Target, the FMN-binding protein MioC from Aeromonadales: MSHFTLLVGSTLGNAEDLAEEMADQLQSAGHATVIHTSPQLDHILIAPDHYLLLVCSTHGAGDLPDNIQPLFNALQQQAPTLQGLSYLAAGLGDRSYDTFCHAIQRLDQQLVSLGAERIGDRLEIDMSAGDPPEQQAQIWLDRCLNDAGIR

Starting minibinder, 65 residues: QDREYNKKRLRKQLEFLPELIAKYNYQKDLKKKTKKKKELKQVERRIFFYERAFDEVARTYKRAQ

Here is the predicted structure of the unmutated complex.
């Protein structure tokens, strides 16, 4: 059993819906989950068998959604050491914009700069494509956990 | 075709919509005051994003009927 903290940045609820699906998938695999839709720095726990899962859409011209912007600001202002933190990153965007998935890219870069380690590739979902986002995320999450040996 | 699925989506979209409308109105007002070409392009990109988001809500509403 591992513990997953899902931190959500959403503009129309799509990232929140996806995070709920991912949490269900993790729970079905025997993991504990918690979802924060108003993420704060004190929601990040660095401990063995604890993982962070970022699920974030891109807002406006590449901005972060309002509900996760305070976390990003706190990370920049406080610059805490995140050494020992393992995380996964999933972004929702639209490839017709030159700012495709910039929000999750910025969060990812910030976490790595503070010493965190990303598990697997960052997922970037094109919401304008025909493929269902839930299925893409399910396959990606299973792959990340298997490759990292997380049971 | 899936009325219940779209009703659920619509309910969630409506929770976010007032904030998006406020941001849209702010950017529309900012457009009137913005003189620099680079800044104006960013304002216009945000306006376009909000208009597409409103179109998405309208489509969801239609499918929920």
């Amino acid at each position: 059993m591992s513990h997953f903290t899902l931190l959500v940045g959403s503009t129309l609820g799509n990232a929140e819906d996806l995070a709920e699906e991912m949490a269900d998938q993790l729970q079905s695999a025997g993991h504990a989950t918690v979802i924060h839709t108003s993420p704060q720095l004190d929601h990040i726990l660095i401990a063995p068998d604890h993982y962070l899962l970022l699920v974030c859409s891109t807002h406006g011209a590449g901005d972060l959604p309002d509900n996760i912007q305070p976390l990003f600001n706190a990370l920049q202002q406080q610059a805490p050491t995140l050494q020992g933190l393992s995380y996964l990153a999933a972004g929702l965007g639209d490839r017709s914009y030159d700012t495709f998935c910039h929000a999750i890219q910025r969060l990812d870069q910030q976490l790595v700069s503070l010493g965190a380690e990303r598990i697997g590739d960052r997922l970037e979902i094109d919401m304008s494509a025909g493929d269902p986002p839930e299925q893409q995320a399910q396959i990606w999450l299973d792959r990340c956990l298997n490759d990292a040996g997380i049971r | 075709q899936d009325r219940e699925y779209n009703k659920k989506r619509l309910r969630k979209q409506l929770e976010f919509l007032p904030e998006l409308i406020a941001k849209y109105n702010y950017q529309k007002d900012l457009k009137k005051k913005t003189k620099k070409k680079k800044e104006l392009k960013q304002v216009e990109r945000r306006i376009f994003f909000y208009e597409r988001a409103f179109d998405e809500v309208a489509r969801t509403y239609k499918r929920a009927q």

The site on MioC was mostly loops. It included T11, L12 and G13, the stretch from H59 to P65, D94 and Y97, and the run from M127 to P132, while helices contributed N14, E16, D17, D66, R106 and P133. Every structure and binding effect here was computed, not measured.

Each mutant was compared with the reference, meaning the best design up to that point, and all substitutions were in the binder. The starting design had no reliable pose on MioC, so its residues had no contacts that could be assigned.

Q13H+A53V put an imidazole in helix 1 and a branched side chain in helix 2. Predicted binding was reduced. The pose remained uncertain, and the two effects could not be separated.

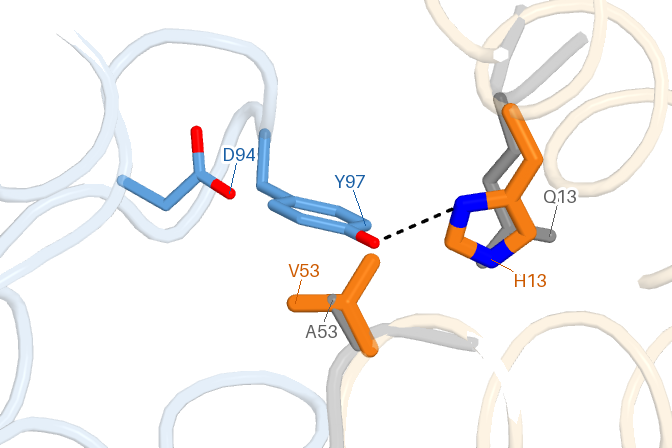
Q13H+A53V with target D94 and Y97; in the close-ups, old side chains are gray, new ones orange and target residues blue. Each close-up shows one of several predicted models, with close polar atoms joined by dashes; the text goes by what most predictions agree on, which may be fewer bonds.

E56I exchanged an acid in helix 2 for a hydrophobic residue. Computed binding went down, with no dependable pose to show why.

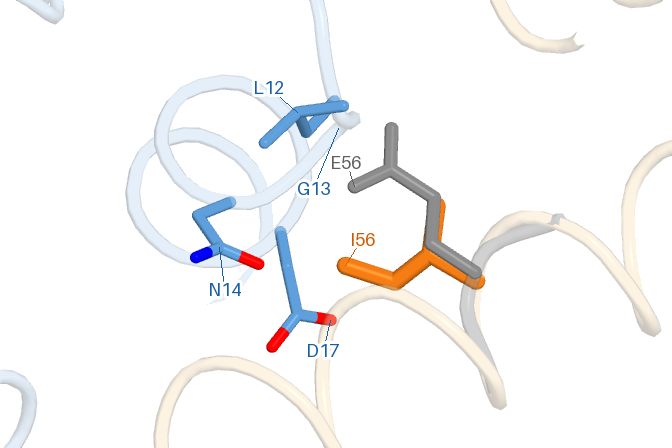
E56I with target L12, G13, N14 and D17, the old binder overlaid on the new pose.

R9S+E56I combined that isoleucine with a small polar residue in place of a helix 1 arginine. The pair reduced predicted binding and left the binder's placement unresolved.

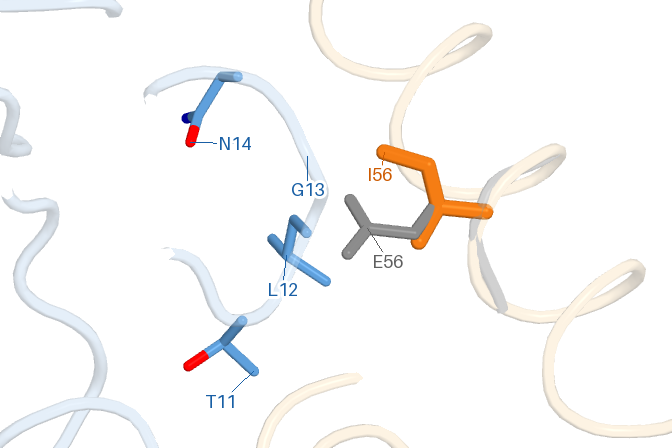
E56I from R9S+E56I, overlaid on the new pose with target T11 to N14.

R9Y traded the same arginine for an uncharged aromatic ring. Computed binding fell, and no contacts could be trusted.

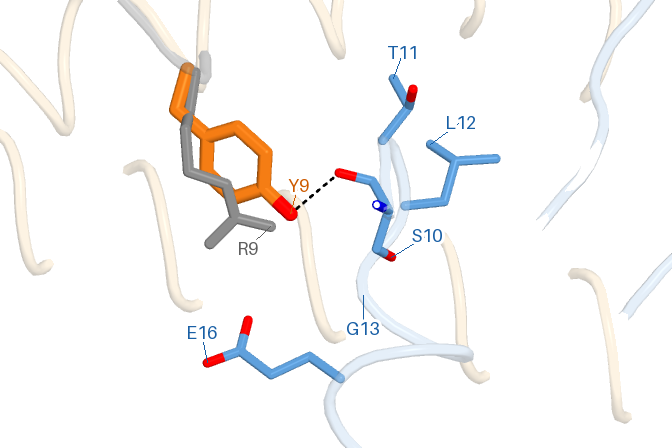
R9Y, overlaid on the new pose with target S10 to G13 and E16.

K23R kept a positive charge in helix 1 but spread it over a guanidinium group. Predicted binding was reduced, for reasons the uncertain pose did not reveal.

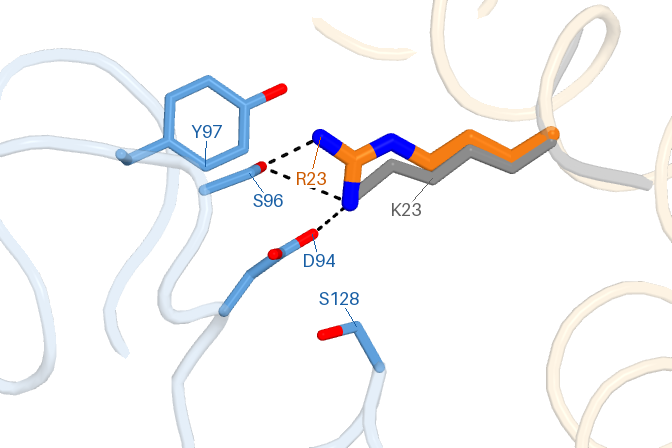
K23R, overlaid on the new pose with target D94, S96, Y97 and S128.

A53F replaced a methyl side chain in helix 2 with a bulky aromatic one. Computed binding went down. Valine had also added bulk here, but without a settled pose a clash was only a guess.

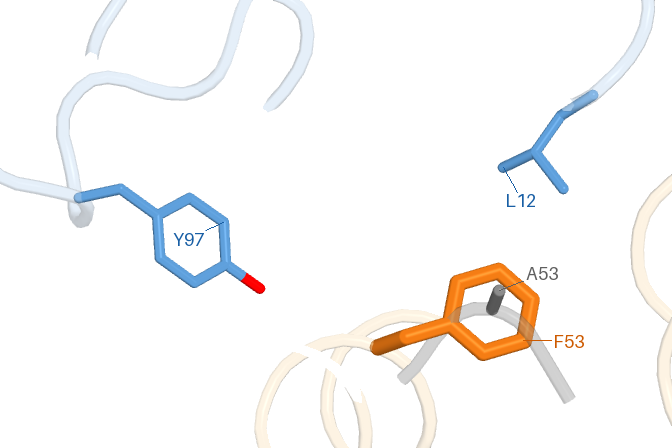
A53F with target L12 and Y97.

Q13M swapped the helix 1 amide for a flexible, nonpolar thioether. This lowered predicted binding, and the interface stayed undefined.

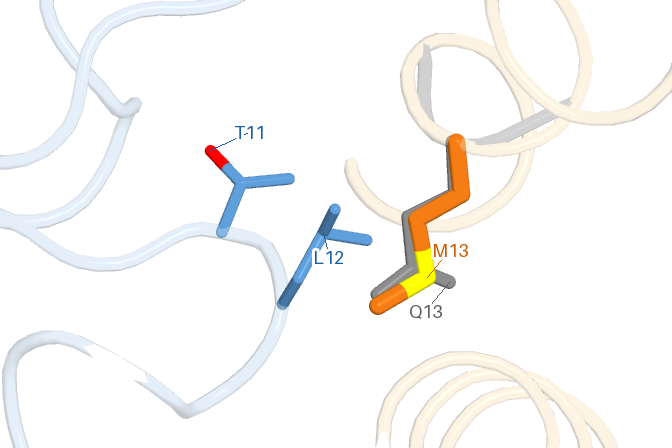
Q13M, overlaid on the new pose with target T11 and L12.

K23R+F48L paired the arginine at 23 with removal of an aromatic ring from helix 2. Computed binding dropped, again without a credible pose. Since K23R had been unfavorable alone, F48L could not be singled out.

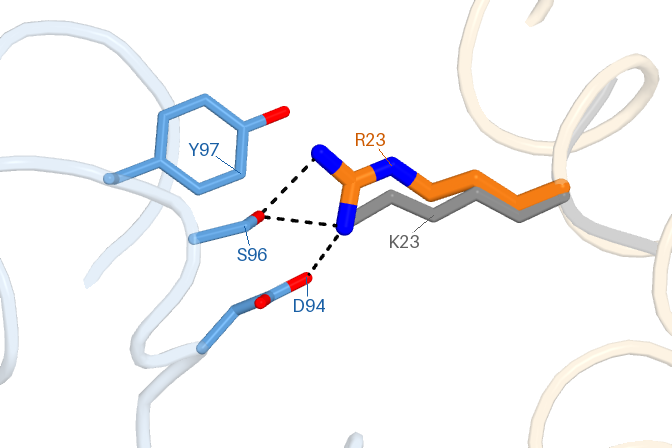
K23R from K23R+F48L, overlaid on the new pose with target D94, S96 and Y97.

Y50A stripped both a ring and a hydroxyl from helix 2. Predicted binding was reduced, and the model was too uncertain to say which loss mattered.

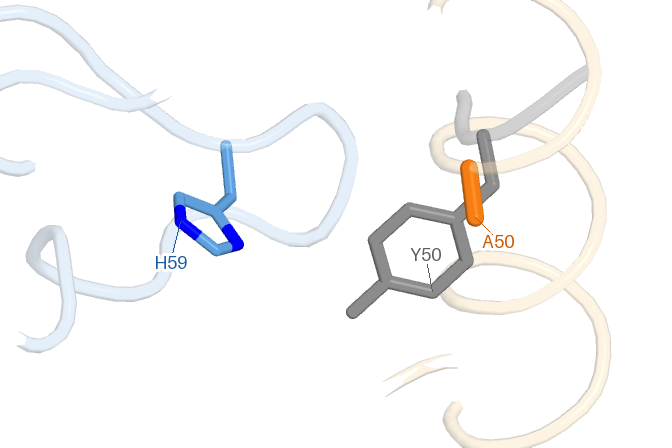
Y50A with target H59.

Q13Y placed a larger side chain, still able to hydrogen bond, at position 13. Computed binding went down, with no reliable contacts to interpret.

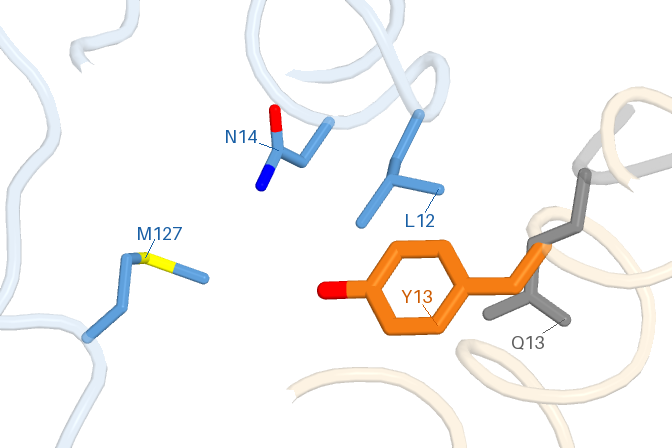
Q13Y with target L12, N14 and M127.

K12H replaced a helix 1 lysine with a shorter, mostly neutral residue. Predicted binding was reduced. Losing positive charge may have been costly against an acidic site, though no firm pose supported that idea.

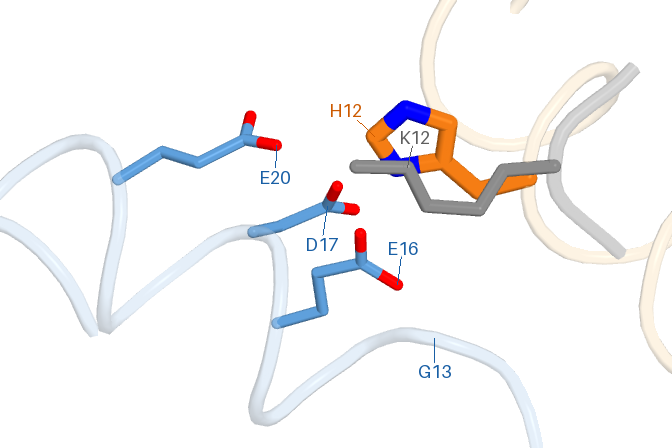
K12H with target G13, E16, D17 and E20.

L20M+R52L made a hydrophobic residue in helix 1 more flexible and removed a charge from helix 2. Computed binding declined and the pose stayed unsettled, so the starting design remained the reference.

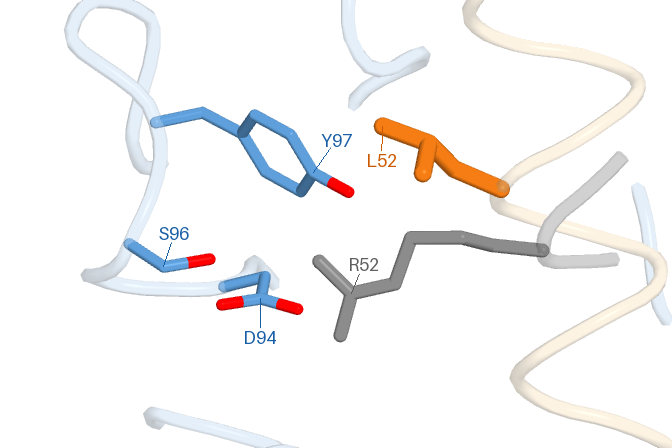
R52L from L20M+R52L, with target D94, S96 and Y97.

R46V put a short, branched hydrophobic residue in place of a helix 2 arginine. The result was reduced predicted binding, without a trustworthy structure to explain it.

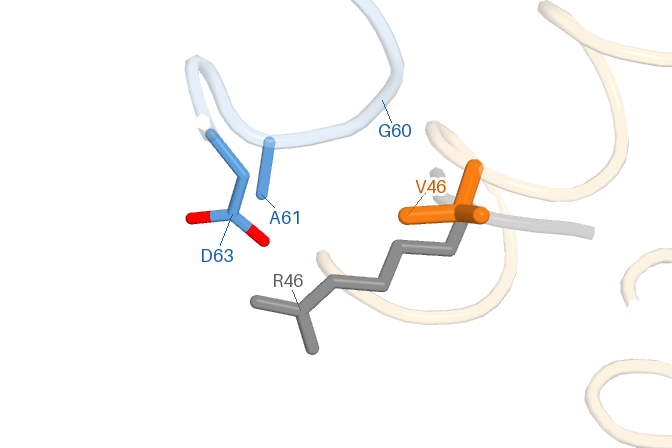
R46V with target G60, A61 and D63.

R46K+R52L replaced two helix 2 arginines, keeping the charge at 46 and removing it at 52. Computed binding went up sharply, and this mutant became the reference. The binder now had a defined pose, in which K46 formed a salt bridge with target D66 and L52 rested against target G60.

A glycine in a loop leaves its backbone accessible, and a residue smaller than arginine may have let helix 2 approach it. Lysine may also have suited the nearby acid, offering a charge that valine lacked and a shorter reach than arginine. Neither substitution was tested alone, however, and R52L had already appeared in an unfavorable pair, so the gain belonged to the combination.

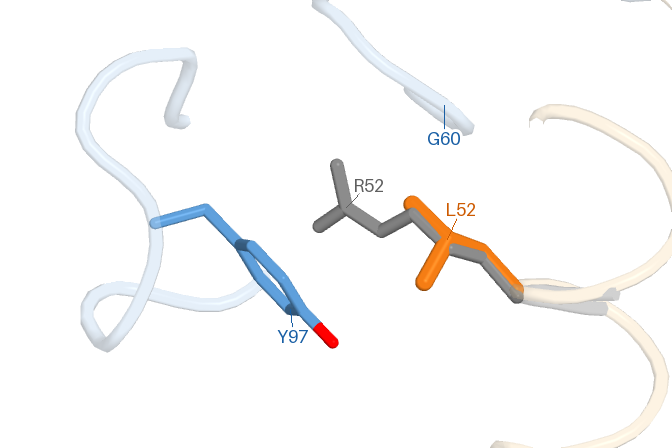
R52L from R46K+R52L, overlaid on the new pose with target G60 and Y97.

D2N neutralized an aspartate in the binder's N-terminal loop that had only grazed target G130, D131 and P132. Predicted binding improved, and the substitution was carried forward. N2 lay against target D131 and hydrogen bonded to it. Asparagine is about the size of aspartate but can donate hydrogen bonds, so it probably turned repulsion between two acids into a favorable contact.

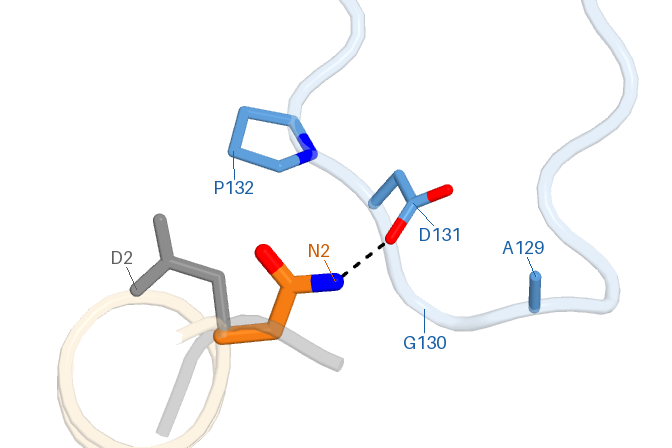
D2N with target A129, G130, D131 and P132.

L20V shortened a helix 1 leucine that sat against target T11 and L12. Predicted binding was essentially unchanged, and the reference kept leucine. Valine made only glancing contact with the same two residues, which suggested that close packing here was not critical.

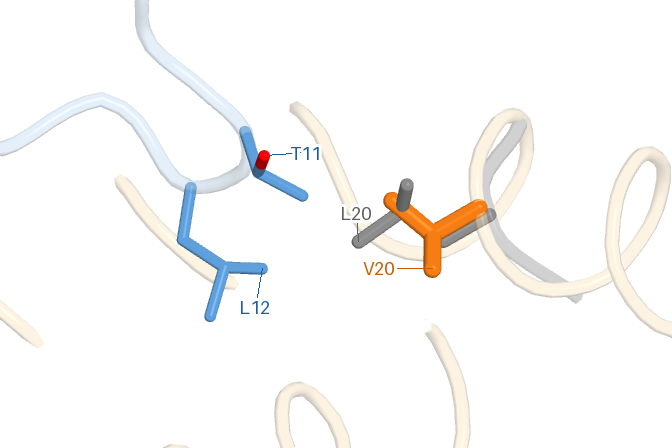
L20V with target T11 and L12.

R9L+R59E changed one arginine in each helix. Binder R9 had leaned on target N14 and hydrogen bonded to it, while binder R59 had formed a salt bridge with target D94. Computed binding went down steeply, and the mutant, which no longer had a reliable pose, was dropped. Leucine's side chain cannot make that hydrogen bond, and glutamate would have faced another acid. Either or both could have caused the loss.

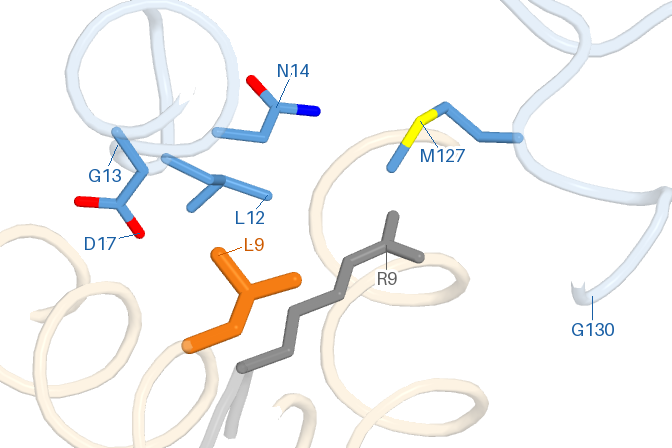
R9L from R9L+R59E, with target L12, G13, N14, D17, M127 and G130.

L52S put a small hydroxyl-bearing residue in helix 2, where leucine had contacted target G60 and Y97. Computed binding went up, and serine joined K46 and N2 in the reference. S52 hydrogen bonded to the backbone of target G60.

Contacts also shifted elsewhere. Binder F48 gained packing against target A61, and binder F49 against target L64. On the other side of the balance, binder R45 came near the like-charged target R106, binder K12 lost its salt bridge to target E16, and binder F16 lost contact with target T11. The likely explanation was that serine, smaller than leucine or arginine, seated helix 2 better on the loop while satisfying a backbone polar group, and that this outweighed the costs.

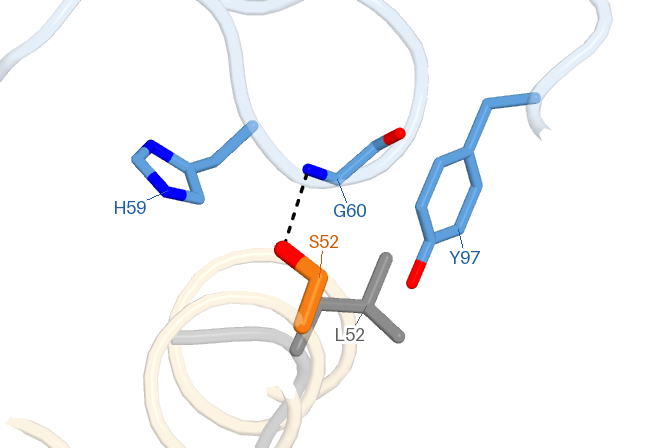
L52S with target H59, G60 and Y97.

F16R introduced a long, charged side chain in helix 1, where phenylalanine had covered target L12 and G13. Predicted binding stayed about level, so the reference retained F16. Arginine preserved both contacts and added a hydrogen bond to target S10 and a salt bridge to target E16. The extra contacts did not account for the flat result; the cost of desolvating and ordering arginine may have offset them.

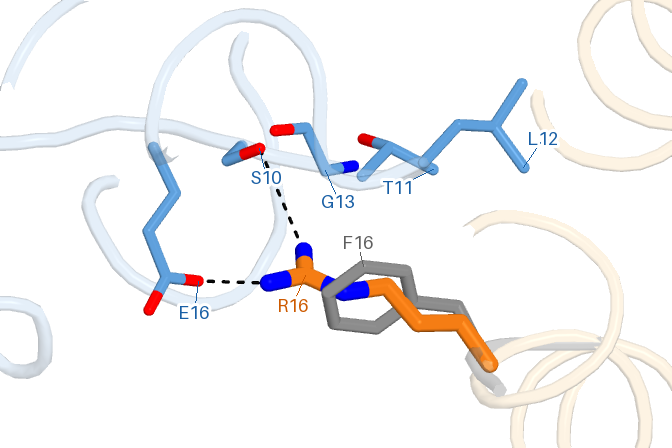
F16R with target S10, T11, L12, G13 and E16.

The best design overall was D2N+R46K+R52S relative to the start, with greatly improved predicted binding and a confidently modelled interface: QNREYNKKRLRKQLEFLPELIAKYNYQKDLKKKTKKKKELKQVERKIFFYESAFDEVARTYKRAQ

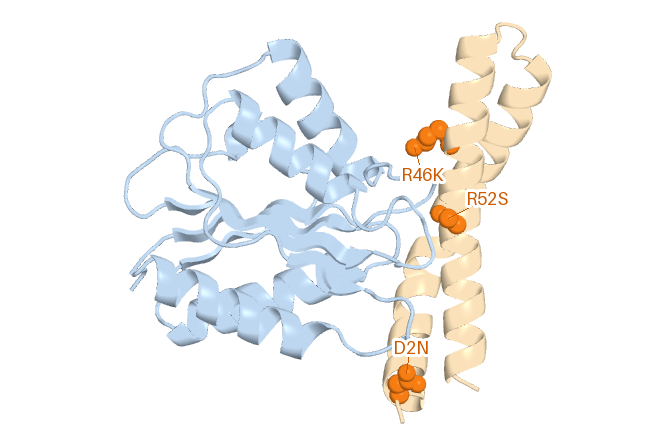
The final complex, with MioC pale blue, the binder pale orange and the substituted side chains N2, K46 and S52 as orange spheres.

Taken together, the predictions favored a hydrophobic center with polar and positive residues around it. Binder Q13, F16, L20, A53, E56 and V57 gathered around target L12, with E56 also hydrogen bonding to target N14 and H59. The rings of binder F48 and F49 covered the target's H59 to P65 loop, and binder Y5 lay along target G130 to P133. These roles came mainly from the final model, since many of the positions were varied only before a pose emerged, or never.

Around that center, the model paired basic side chains with the target's acids: binder R9 and K12 with target D17, binder K23 and K46 with target D66, binder R45 with target D63, and binder R59 with target D94. Binder Y50 added a hydrogen bond to target D66, while binder N6 and R63 bonded to the backbone of target G130 and S128, respectively. The clearest single preferences were for a neutral amide at binder position 2 and a small hydrogen bonding residue at 52.

The predictions argued against an acid at binder position 2, keeping arginine at both 46 and 52, and replacing R9 and R59 together with a hydrophobic residue and an acid. More tentatively, they disfavored extra bulk at 53, a hydrophobic residue at 56 and the replacements tried for Q13. Valine at 20 and arginine at 16 were tolerated but brought no predicted gain.